# Side-chain substitutions in a minibinder against PvdG

The target, bacterial PvdG: MSPAVSLQLFCLPYSGASARLFRRWQPSLPGWIRLLPLELPGRGLRFGEALHTDAASLVAQLAGELQGTLDSASPYAFFGHSLGGLLAFELAHAMRRRGLEGPLALFLSGVSPPAENDVSGYRRAKADAELVAALRDYRGTPEAVLNDPSLMQMLLPVVRADFLVTGSYRYQAHGPLDAALHLFGGREDSLRSAELLGWLHEAGGDFTLDLLDGQHFFIREQQGQLLRLLRRYAGQHLLRWHKDKVRGSMRAAS

The starting 64-residue minibinder: MSDENRKPNKLIIHMPPGISPVELEIYVPPTDGSADYDEDRRERRELVRELRRALGPEFEALES

Here is the predicted structure of the unmutated complex.
Amino acid sequence: MSPAVSLQLFCLPYSGASARLFRRWQPSLPGWIRLLPLELPGRGLRFGEALHTDAASLVAQLAGELQGTLDSASPYAFFGHSLGGLLAFELAHAMRRRGLEGPLALFLSGVSPPAENDVSGYRRAKADAELVAALRDYRGTPEAVLNDPSLMQMLLPVVRADFLVTGSYRYQAHGPLDAALHLFGGREDSLRSAELLGWLHEAGGDFTLDLLDGQHFFIREQQGQLLRLLRRYAGQHLLRWHKDKVRGSMRAAS
Amino acid sequence: MSDENRKPNKLIIHMPPGISPVELEIYVPPTDGSADYDEDRRERRELVRELRRALGPEFEALES
Repeated sequence: MSPAVSLQLFCLPYSGASARLFRRWQPSLPGWIRLLPLELPGRGLRFGEALHTDAASLVAQLAGELQGTLDSASPYAFFGHSLGGLLAFELAHAMRRRGLEGPLALFLSGVSPPAENDVSGYRRAKADAELVAALRDYRGTPEAVLNDPSLMQMLLPVVRADFLVTGSYRYQAHGPLDAALHLFGGREDSLRSAELLGWLHEAGGDFTLDLLDGQHFFIREQQGQLLRLLRRYAGQHLLRWHKDKVRGSMRAAS
Repeated sequence: MSDENRKPNKLIIHMPPGISPVELEIYVPPTDGSADYDEDRRERRELVRELRRALGPEFEALES
């Protein structure tokens, strides 16, 4: 195995989050996975950029940026949780439509199948109080943050925009993806495991479903197990990709 | 259509420790945008419906 070849793992955050949340994954990942958090416009290091409120425009911008920065000599995969998973799915199709190599795999955590995703509850802009209530119900935001007016003043515009991105989503059937689909679900999540099977509609390659303990944000409580599974699947895909490259080089030399 | 265009894929559902995974081989139609696109979508909906029926009770038991 060439030490110059790494899998590029692009990670997309959930609503309201900065991609910096993935930095804590680095110690648990092997050197052959290049962790590449995808910061969305309007937060974190991209704070000065305009927030998107439309899924199609966000995906188009991210796909264009990815096209310009992707190392085309190396394979890549997406990880996404909730909204981030929906964006990863749409990005994979956007790359395909641009005639670019697709990802080897999508690691999709806590995200409804796109064709069965009812986003009607997200379609209108919500007032601050409604957003705070939604964040409390999700249990993904620490109470210390929810009780800090200065932090909430900065967070709520991002959450509002990301909810509107979700509400703007319109599923279009593009045919199955060749990428492997690796689904992760929380046993206590309101998104039930049987609903996750709907992702098979999108699968043109390998499909797995792993059930982990926890509610919607099981990715934090079960990070160790999640990353062990992700590492195993990613390793299998990287090995297969490398073998295919060796075979392709031998045919071209002939 | 020839056999070299049909690739078996593995459906793997990993259960909590102590319970065997569910492994199935499924055949996935080509992704080249052929004229059978609507039939492929119907077959996938039927597959999902059957798996939900067959595995639903196991999922309910694990998630309760």

The site centers on a target strand, F207 to L211, and a neighboring helix, S193 to H201. The binder's first strand pairs with the target strand through backbone hydrogen bonds, while its helix lies against the target helix and reaches the loop around target P176. All structures and binding outcomes described here come from computation rather than measurement.

Each variant is compared with its parent, the best design up to that point.

## R to E at position 52

In the binder's helix, R52 forms a salt bridge with target E116 and hydrogen bonds to the backbone of target A194 and E195. Substituting E is expected to hurt. The variant has no reliably modelled placement, but E cannot donate those hydrogen bonds and would probably repel E116.

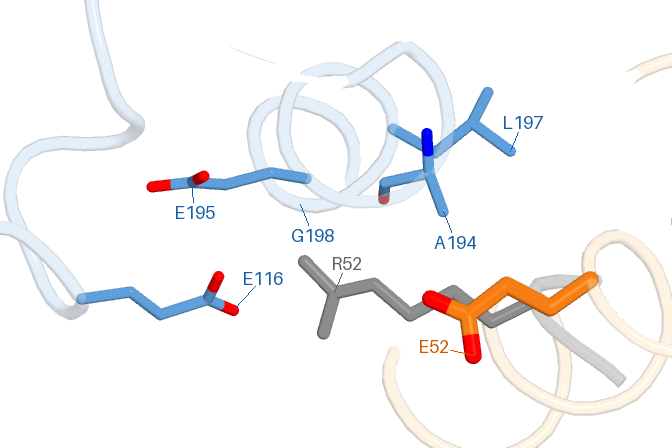
R to E at binder position 52, with the old side chain in gray, the new one in orange, and target residues including E116, A194 and E195 in blue. Throughout, dashed lines are the polar contacts of just the one model drawn; the discussion ignores those that don't recur across predictions.

## R to T at position 52

A small, uncharged residue now replaces the same partner of target E116. This variant is also a poorer predicted binder, and its docking is uncertain. Since T carries no charge, repulsion cannot explain both results; the reach and positive charge of R probably matter.

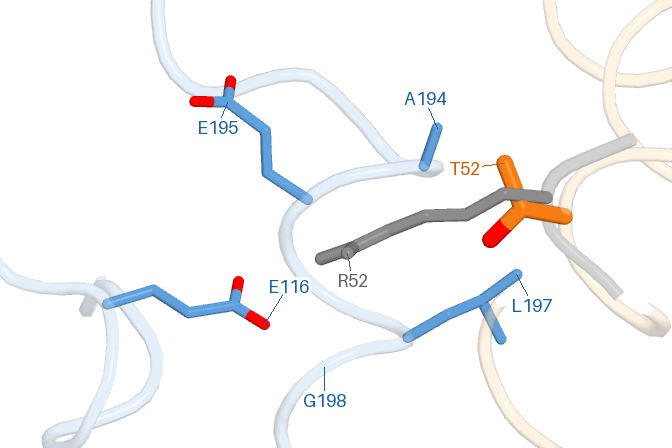
R to T at position 52, with target E116, A194 and E195.

## V to W at position 48

Binder V48 rests against L197 and G198 of the target helix. W is disfavored by the calculation. No dependable complex emerges, though crowding is a plausible cause: G198 has no side chain, which lets the helices approach closely and may leave little room for an indole ring.

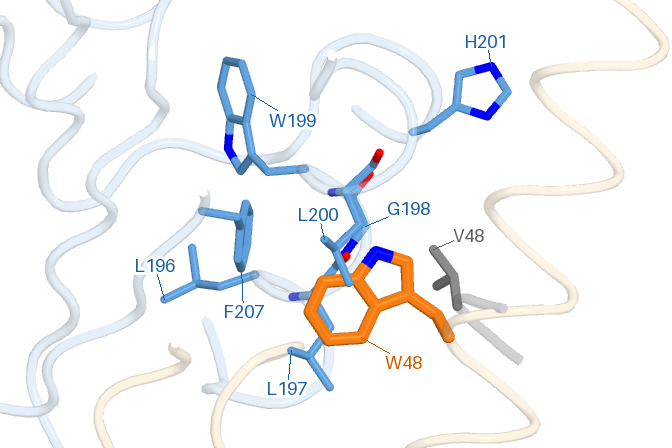
V to W at position 48, overlaid on the parent's pose, with target L197, G198, L200 and H201.

## L to F at position 51

Binder L51 only grazes target L197 and L200. Enlarging it to F is predicted to be deleterious. The variant cannot be placed with certainty, so its contacts offer no explanation; perhaps the rigid ring disturbs packing within the binder or between the helices.

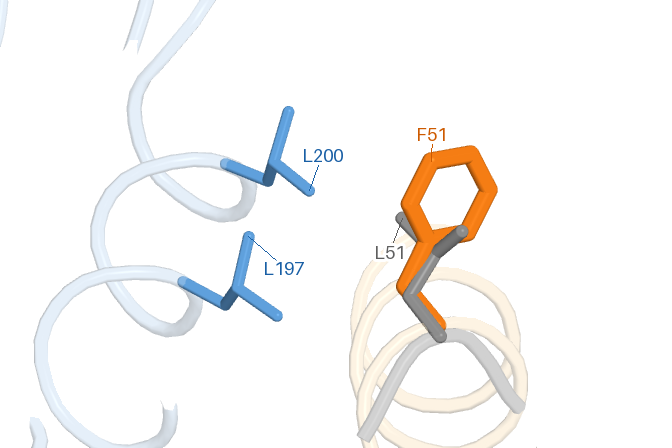
L to F at position 51, with target L197 and L200.

## V to E at position 48

This substitution puts a charge where V meets target L197 and G198. It is expected to hurt, and the starting design remains the parent. The binding geometry is again unresolved, but burying a carboxylate against this nonpolar patch would probably be costly.

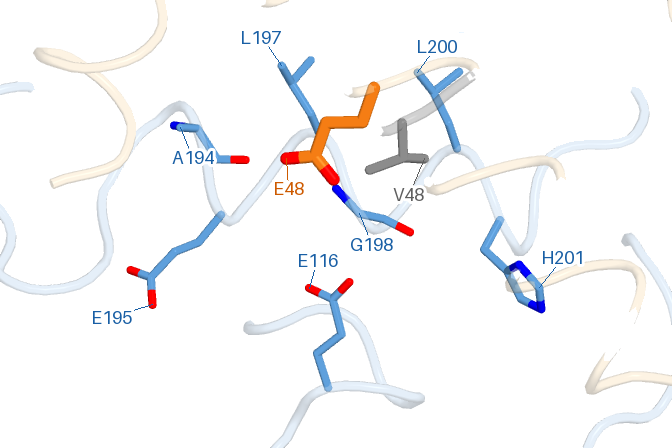
V to E at position 48, overlaid on the parent's pose, with target residues including L197 and G198.

## V to G at position 28

V28, in a binder loop, lies against target G204. Removing its side chain is expected to help, and this variant becomes the parent.

G28 makes little contact with G204, but binder N9 gains a hydrogen bond to that residue's backbone. The backbone of binder K10 also bonds to target D206, and binder I13 meets target L197. In exchange, binder T31 loses its hydrogen bond to target D178, and binder Y37 leaves target G175. A smaller, more flexible residue may let the binder's strand settle closer.

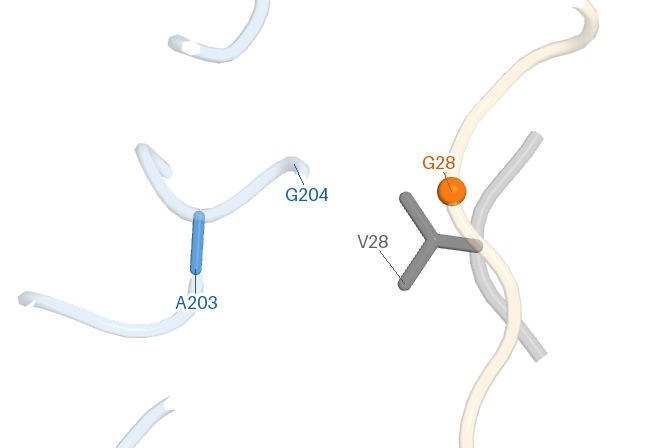
V to G at position 28, with target A203 and G204.

## H to F at position 14

H14, on the binder's strand, pairs with the backbone of target L209 and hydrogen bonds to target D210. The F variant is a poorer predicted binder. Its ring contacts target T208, D210 and Y233, and its backbone pairs with both L209 and L211, but the hydrogen bond to D210 is gone. The added contacts apparently do not repay the loss of a polar partner for that carboxylate.

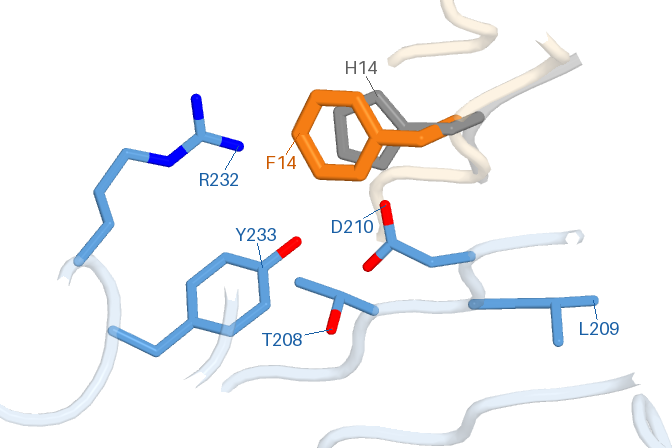
H to F at position 14, with target T208, D210 and Y233.

## K to Y at position 10

Binder K10 bonds through its backbone to target D206 and F207. The calculation disfavors Y here. Those bonds persist, so the contacts leave the result unexplained.

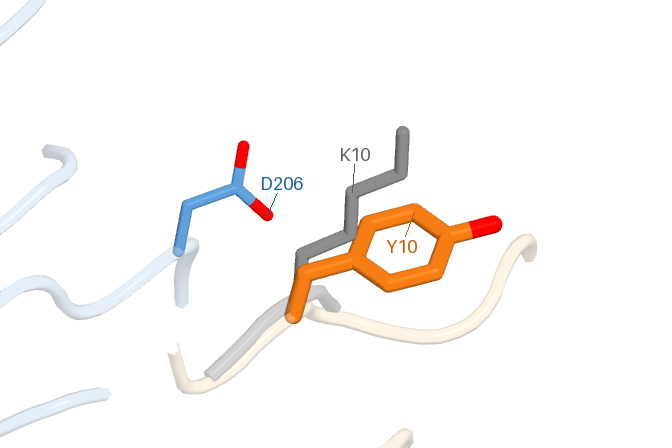
K to Y at position 10, with target D206.

## P to A at position 16

P16, in the loop after the binder's strand, brushes target R187. The change to A is predicted to be beneficial and is carried forward. A16 itself remains marginal to the interface, but binder H14 regains backbone pairing with target L211, and the backbone of binder M15 bonds to R187. Removing the proline ring probably frees the end of the strand to align with the target.

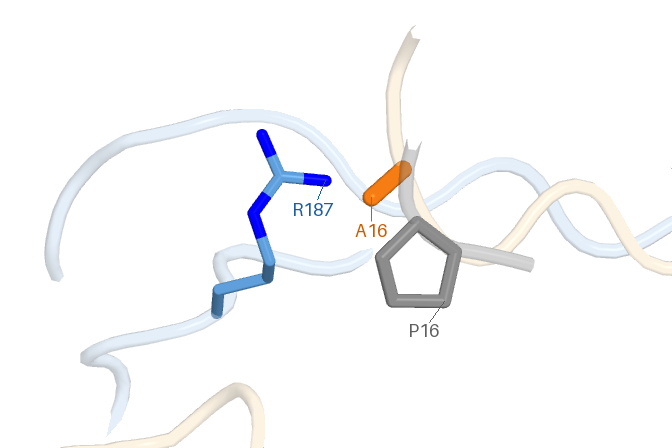
P to A at position 16, with target R187.

## P to G at position 17

The adjacent binder residue, P17, also makes only light contact with target R187. Substituting G is expected to hurt greatly, so P17 stays.

G17 has no persistent target contact, and the bond from binder M15 to R187 disappears. New contacts form elsewhere, from binder L11, H14 and F59 to target F207, Y233 and L209, respectively, without rescuing the variant. This proline may hold the loop in a useful shape that glycine cannot maintain.

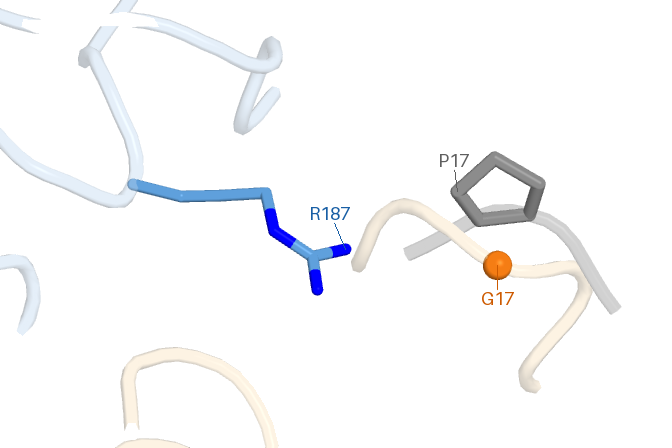
P to G at position 17, with target R187.

## D to F at position 40

D40, in the binder's helix, scarcely reaches target P176. The F variant is a far better predicted binder and becomes the parent. F40 sits against P176, and binder L47 now contacts target L200. Aromatic rings pack well against proline, so the gain plausibly comes from covering a nonpolar surface that a short, charged side chain suits poorly.

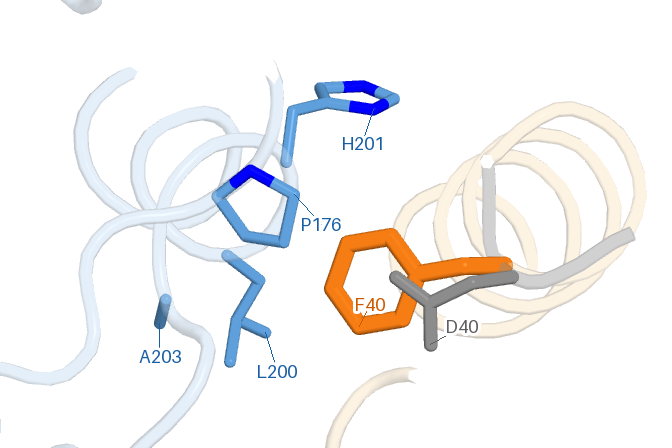
D to F at position 40, with target P176, L200, H201 and A203.

## H to N at position 14

In this parent, H14 pairs with the backbone of target L209 and L211 and hydrogen bonds to D210. N is predicted to be neutral, and H is retained. N keeps all these interactions, which, together with the result for F, suggests that hydrogen bonding to D210 matters more than having a ring.

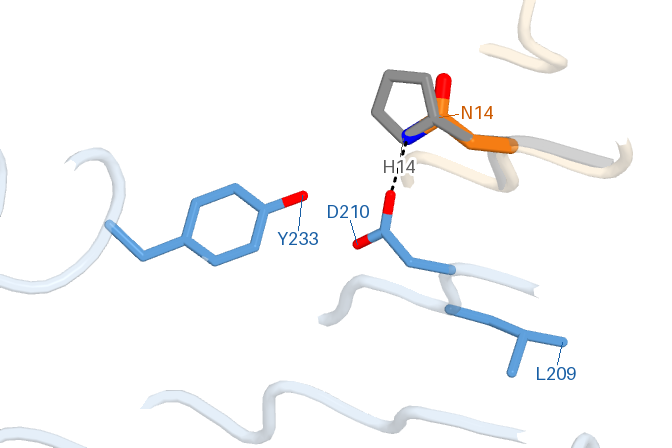
H to N at position 14, with target L209, D210 and Y233.

## V to I at position 48

Binder V48 now touches target L197, G198, L200 and H201. The calculation has no clear preference between V and I, so the parent stands. I48 contacts the same residues. The site seems to accept a modestly larger aliphatic group, although the bulk of W and the charge of E are disfavored in the starting design.

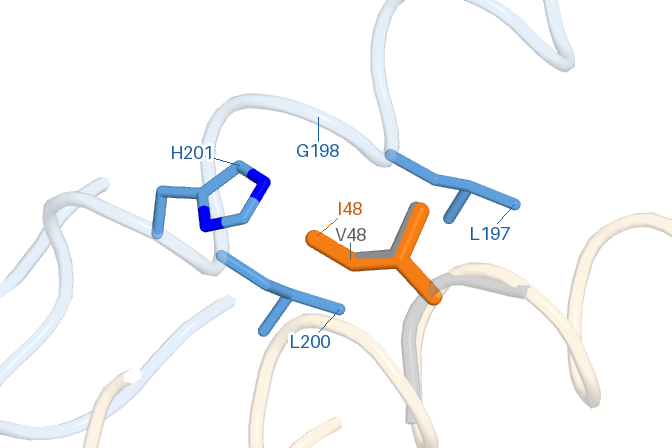
V to I at position 48, with target L197, G198, L200 and H201.

## A to Q at position 16

Binder A16 lies just within reach of target R187. Q is expected neither to help nor to hurt, and is not adopted. Its contact with R187 is equally faint, consistent with the earlier benefit arising from the removal of proline.

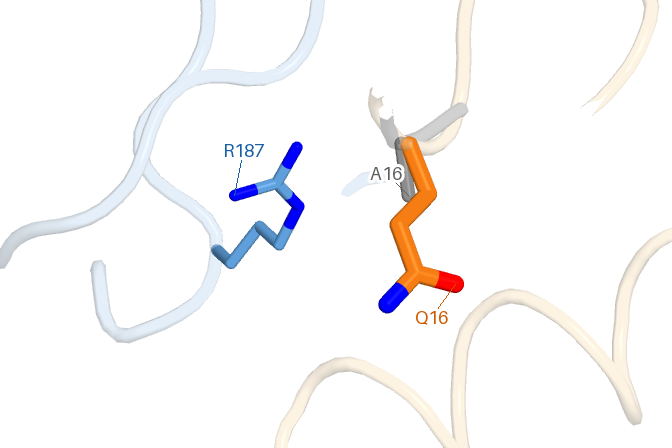
A to Q at position 16, with target R187.

## I to V at position 12

Binder I12 pairs with the backbone of target F207 and L209. Shortening it to V is predicted to be neutral, leaving the parent unchanged. The pairing survives, probably because both β-branched residues suit a strand.

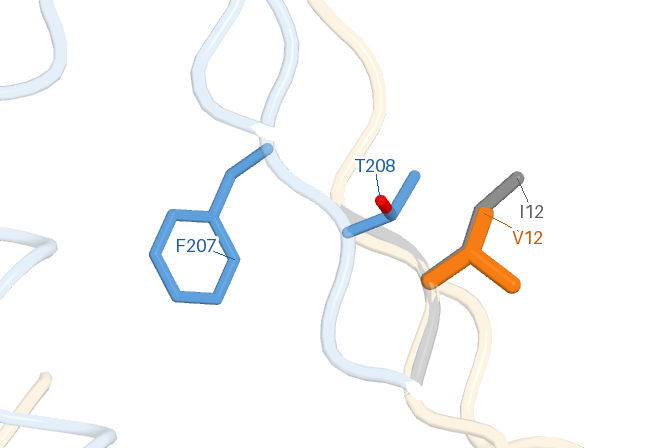
I to V at position 12, with target F207 and T208.

## The final design and what the target wants

The best design combines V to G at position 28, P to A at position 16 and D to F at position 40. It is a far better predicted binder than the start, and its interface is modelled with confidence.

Its sequence: MSDENRKPNKLIIHMAPGISPVELEIYGPPTDGSADYDEFRRERRELVRELRRALGPEFEALES

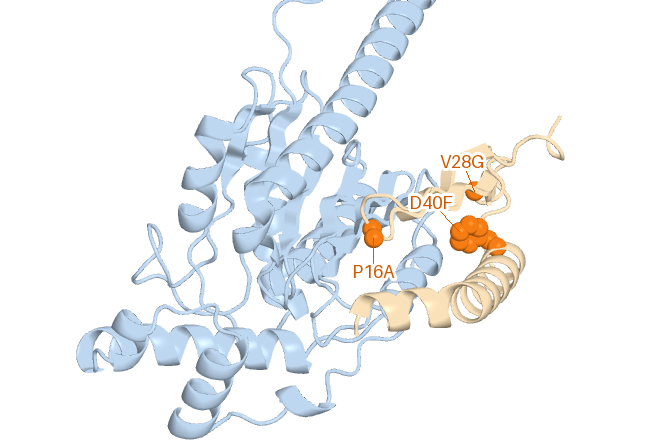
The final complex, with the target in pale blue, the binder in pale orange, and side chains that differ from the start as orange spheres.

The predictions favor a binder strand whose positions 10, 12 and 14 pair with target F207, L209 and L211, with I or V at 12 and a hydrogen-bonding H or N at 14 facing target D210. Along the binder's helix, they favor F at 40 against target P176, a compact aliphatic V or I at 48 against target L197 and G198, and R at 52 to reach target E116. In the binder's loops, they favor G at 28, A or Q at 16, and P at 17.

The calculations argue against great bulk or negative charge at 48, replacing R52 with E or T, and introducing F at 14 or 51 or Y at 10. Loop flexibility is best judged position by position, since proline is disfavored at 16, whereas exchanging it for glycine at 17 carries a large predicted cost.